The binder, a nanobody, covers a surface of helix, loop and strand on a RelE/ParE family toxin from an Actinomycetes type II toxin-antitoxin system. All structures and binding effects here are computed, and none has been tested experimentally.

Target sequence: MTDAWTWEYNPDAEHVIAGFPPTVILEVERLADQLAILGRDAVHAGRGPLHGGGLRTLDLYGGRGFLNFIVAEHLRLVLIVRVTWMD

Starting binder: ELQLVESGGGLVQAGGSLTVSCAASGRTSSINYMAWSRQAPGKERELVAGISDDGTTSYADTVKGRFTISRDNAKNTLYLQMNSLKPEDTAMYYCAAISDSPWSPRGSYIYWGQGTQVTVSG

Structure prediction before any mutation:
């Protein structure tokens, strides 16, 4: 039995990444792919609550932006909930 | 910043054993997690094993009982001991590390090495 994890935008891509430059979207999706590879261990990435699934933050472009995500272990899902881009 | 260099890959017969290593250099004091992933030709990269800074380990079901991850914190080196190798284990093996960001209280960075090739022949 495989431990298949995926990621998705929450609530959807239009609400989360619409209007961002394509290079930012590519970086977000590259990071989301990496988080899904890590699965449950994605809780080691970014900063957030020490216990259970909560909102976590991962740097974009050395701190010029941030990716907010949730590791929903019981769903085997990484939720990308917000992108912040500075400049 | 942080550099990861894998080594120890090669050609091995099915049923054999091999150890791959990953040397971490640079800003190593902020590493909180290290892992091995692999990518076979035409397939997605998948996690093989992980180890946190407190020594807690995780393994993919496909390698449990055959592979052992370990870390030498004094040498900043990650190891993967692979036993009972199968042709299906043939892949490029990549080292990963997660470190805390020195510039942002809300973030961390994920680093990947360039990989080392493991080829298992039947």
């Amino acid at each position: 039995m495989t431990d298949a994890w995926t990621w998705e935008y929450n609530p959807d891509a239009e609400h989360v990444i619409a209007g961002f430059p394509p290079t930012v979207i590519l970086e977000v999706e590259r990071l989301a792919d990496q988080l899904a590879i890590l699965g449950r261990d994605a809780v080691h990435a970014g900063r957030g609550p020490l216990h259970g699934g909560g909102l976590r933050t991962l740097d974009l472009y050395g701190g010029r932006g941030f990716l907010n995500f949730i590791v929903a272990e019981h769903l085997r899902l990484v939720l990308i909930v917000r992108v912040t881009w500075m400049d | 910043e942080l550099q990861l260099v894998e080594s120890g890959g090669g050609l091995v017969q099915a049923g054999g054993s091999l150890t791959v290593s990953c040397a971490a250099s640079g800003r190593t004091s902020s590493i909180n997690y290290m892992a091995w992933s692999r990518q076979a030709p035409g397939k997605e990269r998948e996690l093989v094993a992980g180890i946190s800074d407190d020594g807690t380990t995780s393994y993919a079901d496909t390698v449990k009982g055959r592979f052992t991850i370990s870390r030498d914190n004094a040498k900043n080196t990650l190891y993967l001991q692979m036993n009972s190798l199968k042709p299906e284990d043939t892949a490029m093996y990549y080292c990963a590390a997660i470190s805390d960001s020195p510039w942002s209280p809300r973030g961390s960075y994920i680093y990947w090495g360039q990989g080392t090739q493991v080829t298992v022949s039947g």

Numbering runs sequentially along each chain rather than by an antibody scheme. On the target's helical side, D41 hydrogen-bonds with binder Y33 and S58, while Q34 and I37 meet the binder's framework. CDR3 reaches across the target's A45–R47 loop to strand residues T57, D59 and F66. Each design makes replacements in the template, the best binder so far.

## Design 1: R106Q and G107A

Flag on R106Q with G107A: predicted affinity gain. Q106 largely gives up the arginine's packing against target T57 and F66. However, A107 nestles against target T57, L58, D59 and F66, where glycine made little contact. Nearby, binder D100 gains a salt bridge to target R47, and binder S101 and W103 meet target D59 and G62. The added methyl may help seat CDR3, though neither replacement is tested alone. Both enter the template.

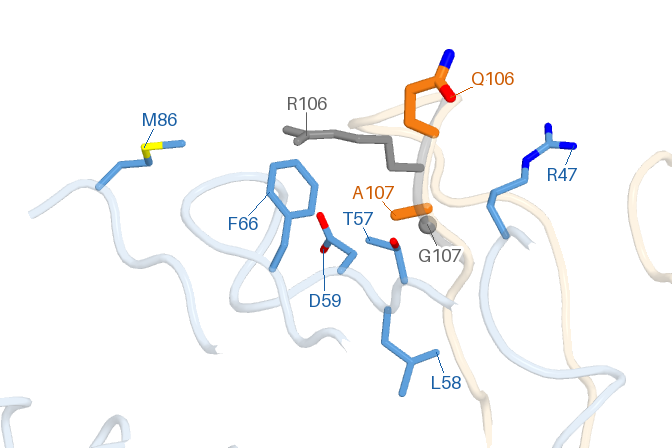
R106Q and G107A near target R47, T57, D59 and F66, with old side chains gray, new ones orange and target residues blue. Throughout, dashed lines are the polar contacts of just the one model drawn; the text counts only contacts that most of the models share.

## Design 2: Y33F

Annotation for Y33F: predicted to be strongly affinity-reducing. The CDR1 ring still rests against target D41 and H44, but without its hydroxyl it cannot hydrogen-bond to D41. Covering a carboxylate while removing its partner is probably costly. The template keeps Y33.

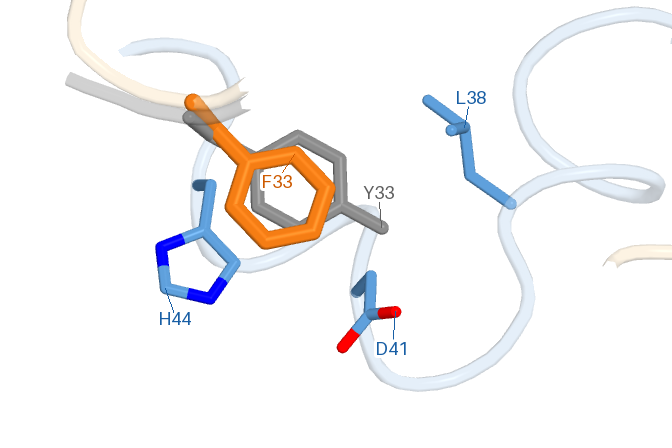
Y33F beside target L38, D41 and H44.

## Design 3: I98N

I98N in the binder's CDR3 is expected to lower affinity sharply. Isoleucine lies against target H44 and A45. Asparagine retains the A45 contact and hydrogen-bonds to the target backbone at H44 and G46, while binder A107 loses target T57. The new bonds may not repay the cost of stripping water from an amide. I98 stays.

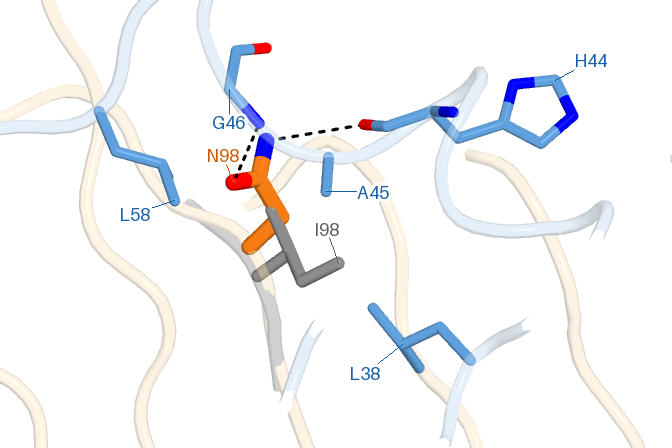
I98N with target H44, A45 and G46.

## Design 4: W103Y and Y109R

Flag on W103Y with Y109R: modeled gain in affinity. Either aromatic residue at binder position 103 touches target G62. R109 preserves the tyrosine's packing against target D59 and adds a salt bridge, making charge pairing a plausible explanation, though this pair cannot settle it. Both CDR3 replacements are carried forward.

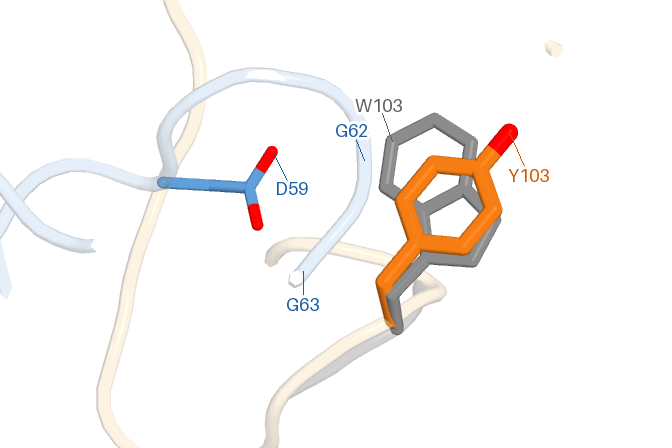
W103Y near target D59, G62 and G63.

## Design 5: S101H

Annotation for S101H: strongly affinity-reducing in the prediction. Histidine keeps serine's contact with target D59 and extends to G62. Meanwhile, binder Y103 loses target G62, binder S104 loses target F66, and binder S108 loses its backbone bond to target T57. The larger ring seems to displace its CDR3 neighbors. The template retains S101.

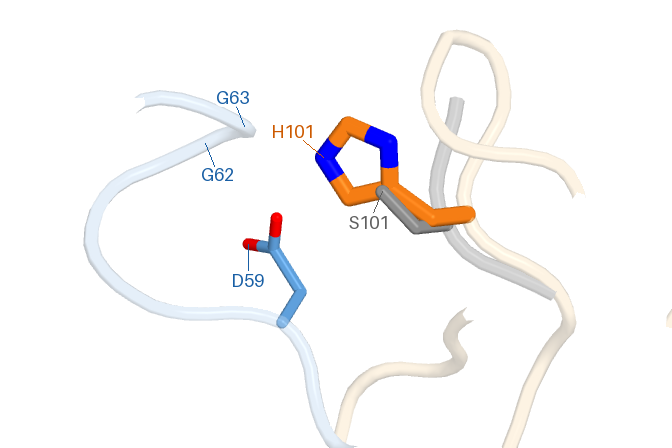
S101H beside target D59, G62 and G63.

## Design 6: I98V

I98V is expected to raise affinity for the target. Valine, one carbon smaller, still touches target A45 but no longer H44. The contacts alone do not explain the gain; perhaps a compact nonpolar group fits with less strain. V98 joins the template.

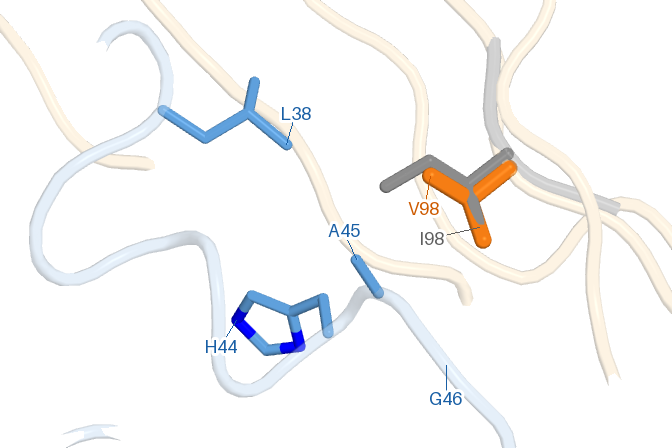
I98V with target L38, H44 and A45.

## Design 7: Y33T

Flag on Y33T: large predicted affinity loss. Threonine touches target H44 but loses tyrosine's packing and hydrogen bond with D41. Binder W112 also loses its bond to target Q34. Together with Y33F, this suggests that the position needs both a hydroxyl and the reach to deliver it. Y33 remains.

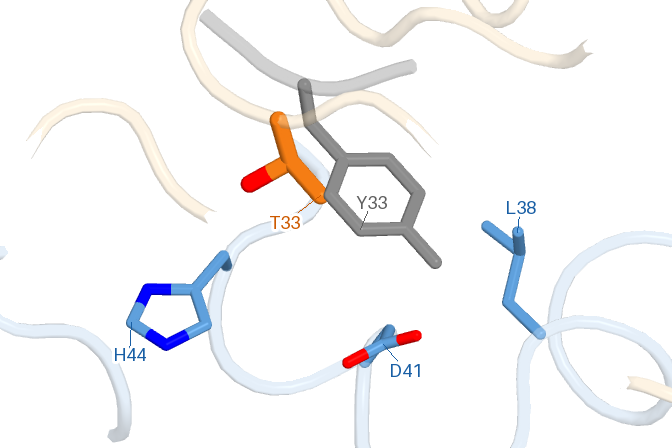
Y33T near target L38, D41 and H44.

## Design 8: S52R

Annotation for S52R: computed to be roughly affinity-neutral. In CDR2, serine only grazes target H44, whereas arginine leans against it. That contact may be offset by the cost of restraining a flexible side chain. The template is unchanged.

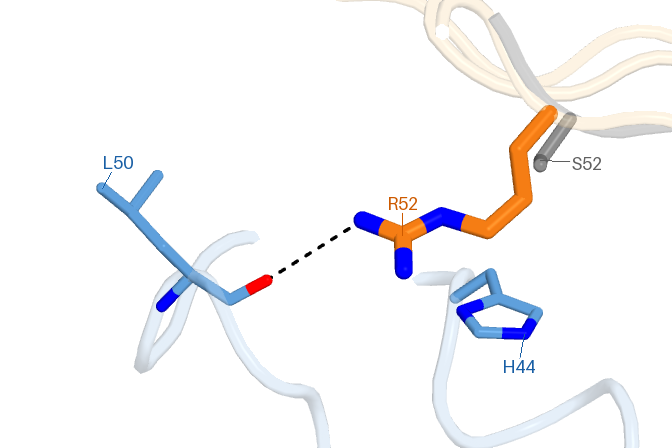
S52R beside target H44 and L50.

## Design 9: S108R

S108R in CDR3 is expected to leave affinity about the same. Serine's hydrogen bond to the target backbone at G46 gives way to one at H44, while backbone pairing with target T57 and D59 persists. Arginine lies along target A45, G46 and R47, but repulsion from R47 may cancel the benefit. S108 stays.

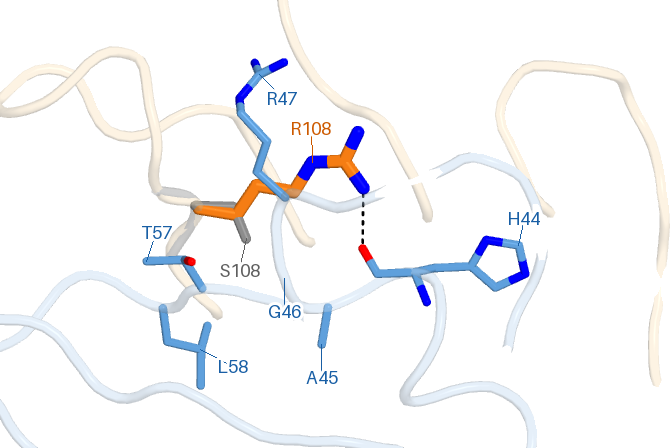
S108R with target H44, A45, G46 and R47.

## Design 10: R109Y

Flag on R109Y: steep loss of predicted affinity. Tyrosine still contacts target D59 and bonds to the backbone of target G62, but the salt bridge disappears. New hydrogen bonds from binder S101 and S108 do not compensate. This reversal isolates position 109 and supports the charge-pairing explanation for design 4. The template keeps R109.

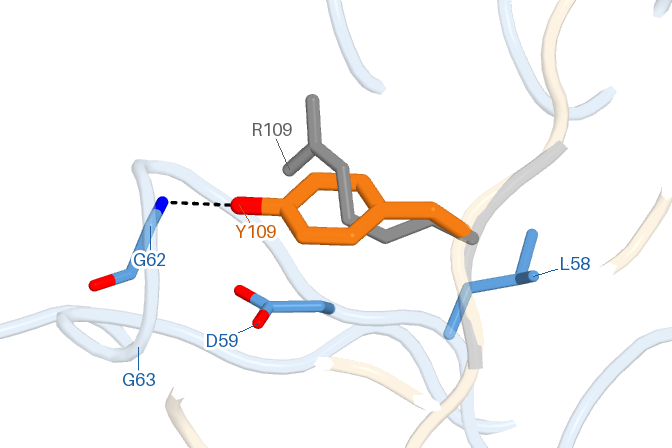
R109Y near target L58, D59 and G62.

## Design 11: G50N and A107Y

Annotation for G50N with A107Y: predicted to be severely affinity-reducing. In the template, CDR2 residue G50 brushes target D41, and binder A107 sits against the target's strands. The variant cannot be placed reliably, so its contacts are unknown. Crowding at either position is possible, and neither replacement is kept.

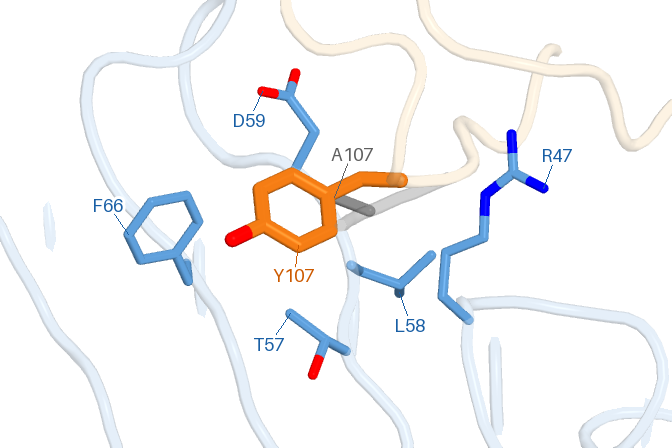
A107Y with target T57, L58, D59 and F66.

## Design 12: D100Q and A107L

D100Q with A107L is expected to weaken binding greatly. Binder D100 by now only skims target R47, and glutamine finds no lasting partner. L107 keeps alanine's contacts except target F66, which binder S104 also loses. Binder S108 loses hydrogen bonds to target G46 and T57. Leucine may wedge CDR3 away, although D100Q could contribute. The template stands.

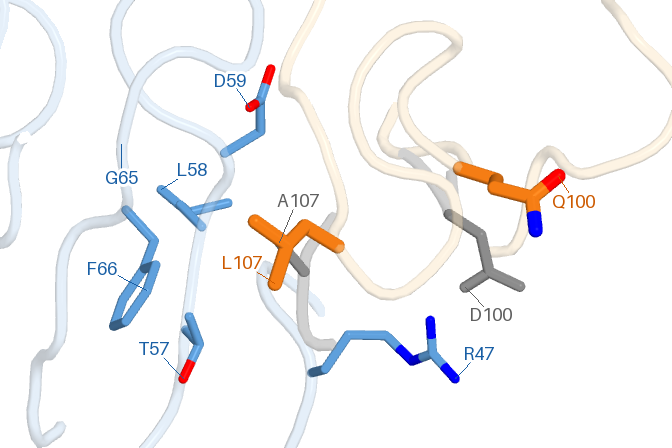
D100Q and A107L near target R47, T57, D59 and F66.

## Design 13: V98L and S104D

Flag on V98L with S104D: large modeled affinity loss. Leucine adds target L38 and H44 to valine's A45 contact, while aspartate gives up serine's contact with target F66. Binder A107, S108 and W112 also lose interactions. Extra bulk, or negative charge near target D59, could be responsible. Both replacements are dropped.

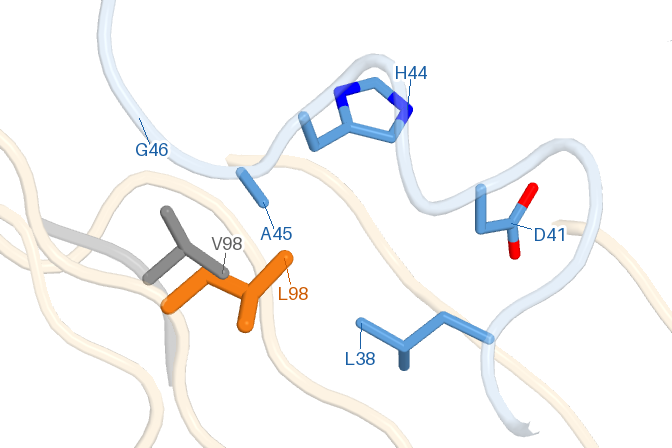
V98L beside target L38, H44 and A45.

## Design 14: P105L and S108A

Annotation for P105L with S108A: computed to be strongly affinity-reducing. Leucine preserves proline's backbone bond to target R47. Alanine maintains backbone pairing with target T57 and D59 but loses serine's bond to G46, and binder R109 loses packing against target D59. The missing hydroxyl is a plausible cause, though not isolated. Neither replacement is adopted.

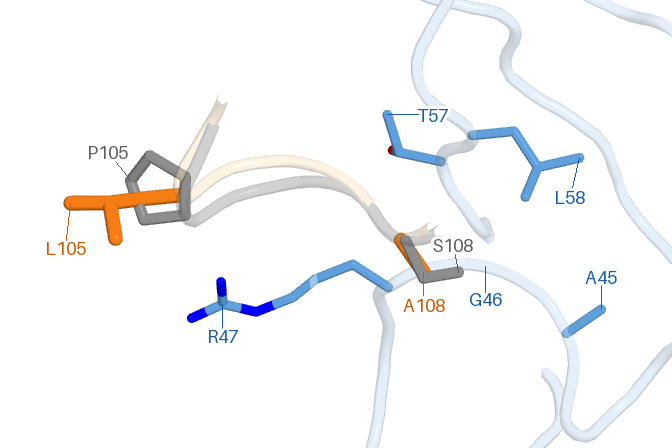
P105L and S108A with target G46, R47 and T57.

## Design 15: P105V

P105V is expected to leave affinity essentially intact. The hydrogen bond to target R47 survives, presumably because it uses the binder's backbone and does not require proline's ring. The template retains P105.

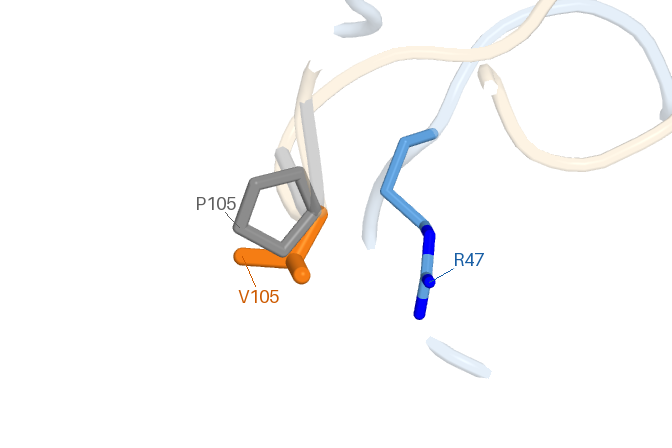
P105V beside target R47.

## Design 16: Y33F and I110L

Flag on Y33F with I110L: large predicted drop in affinity. F33 again lacks the hydrogen bond to target D41, while CDR3 position 110 shifts from target L58 to Q34 and L38. Y33F alone could account for the loss, leaving leucine's effect uncertain. Neither is kept.

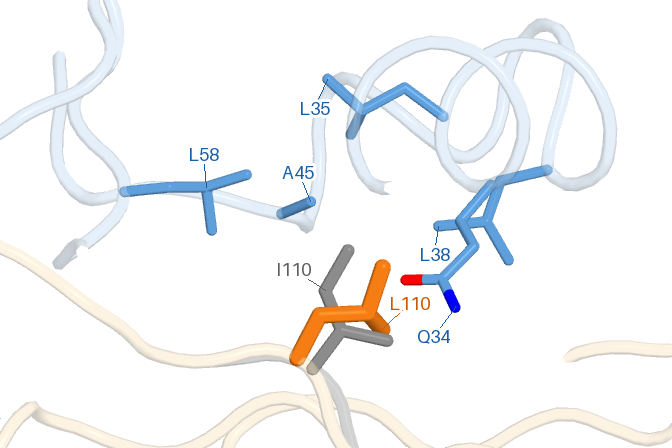
I110L near target Q34, L38 and L58.

## What the target wants

The best design comes from design 6 and combines I98V, W103Y, R106Q, G107A and Y109R. It is predicted to bind far better than the starting nanobody, with a confidently modeled interface.

Final binder: ELQLVESGGGLVQAGGSLTVSCAASGRTSSINYMAWSRQAPGKERELVAGISDDGTTSYADTVKGRFTISRDNAKNTLYLQMNSLKPEDTAMYYCAAVSDSPYSPQASRIYWGQGTQVTVSG

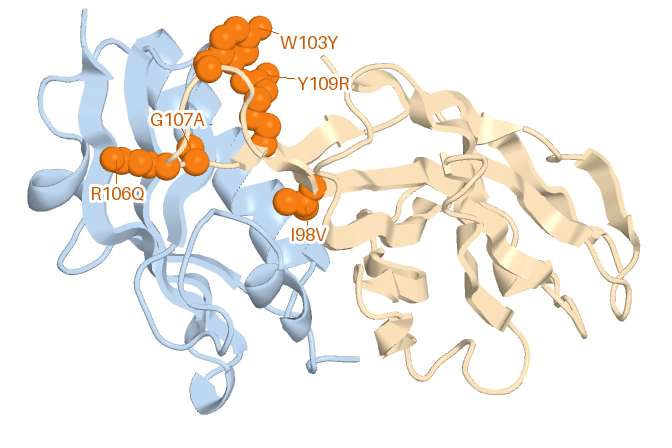
The final complex, with the target pale blue, the binder pale orange and side chains that differ from the start as orange spheres.

The predictions favor specific partners for the target's acidic residues: tyrosine at binder position 33 to hydrogen-bond with D41, alongside binder S58, and arginine at 109 to form a salt bridge with D59. Binder framework residues R45, L47 and W112 cover the target's helical side.

In CDR3, they favor compact side chains: nonpolar valine at 98, serine at 101 and, on evidence from paired replacements, alanine at 107 and serine at 104. Binder position 108 pairs with the target strand and appears to need a side chain that can hydrogen-bond to the target backbone. Positions 52 and 105 allow some variation.

The predictions argue against removing the hydroxyl or ring at 33, losing the charge at 109, placing an amide at 98, or adding bulk at 101 and probably 107. On this surface, a new contact seems a poor trade if it unseats the rest of CDR3.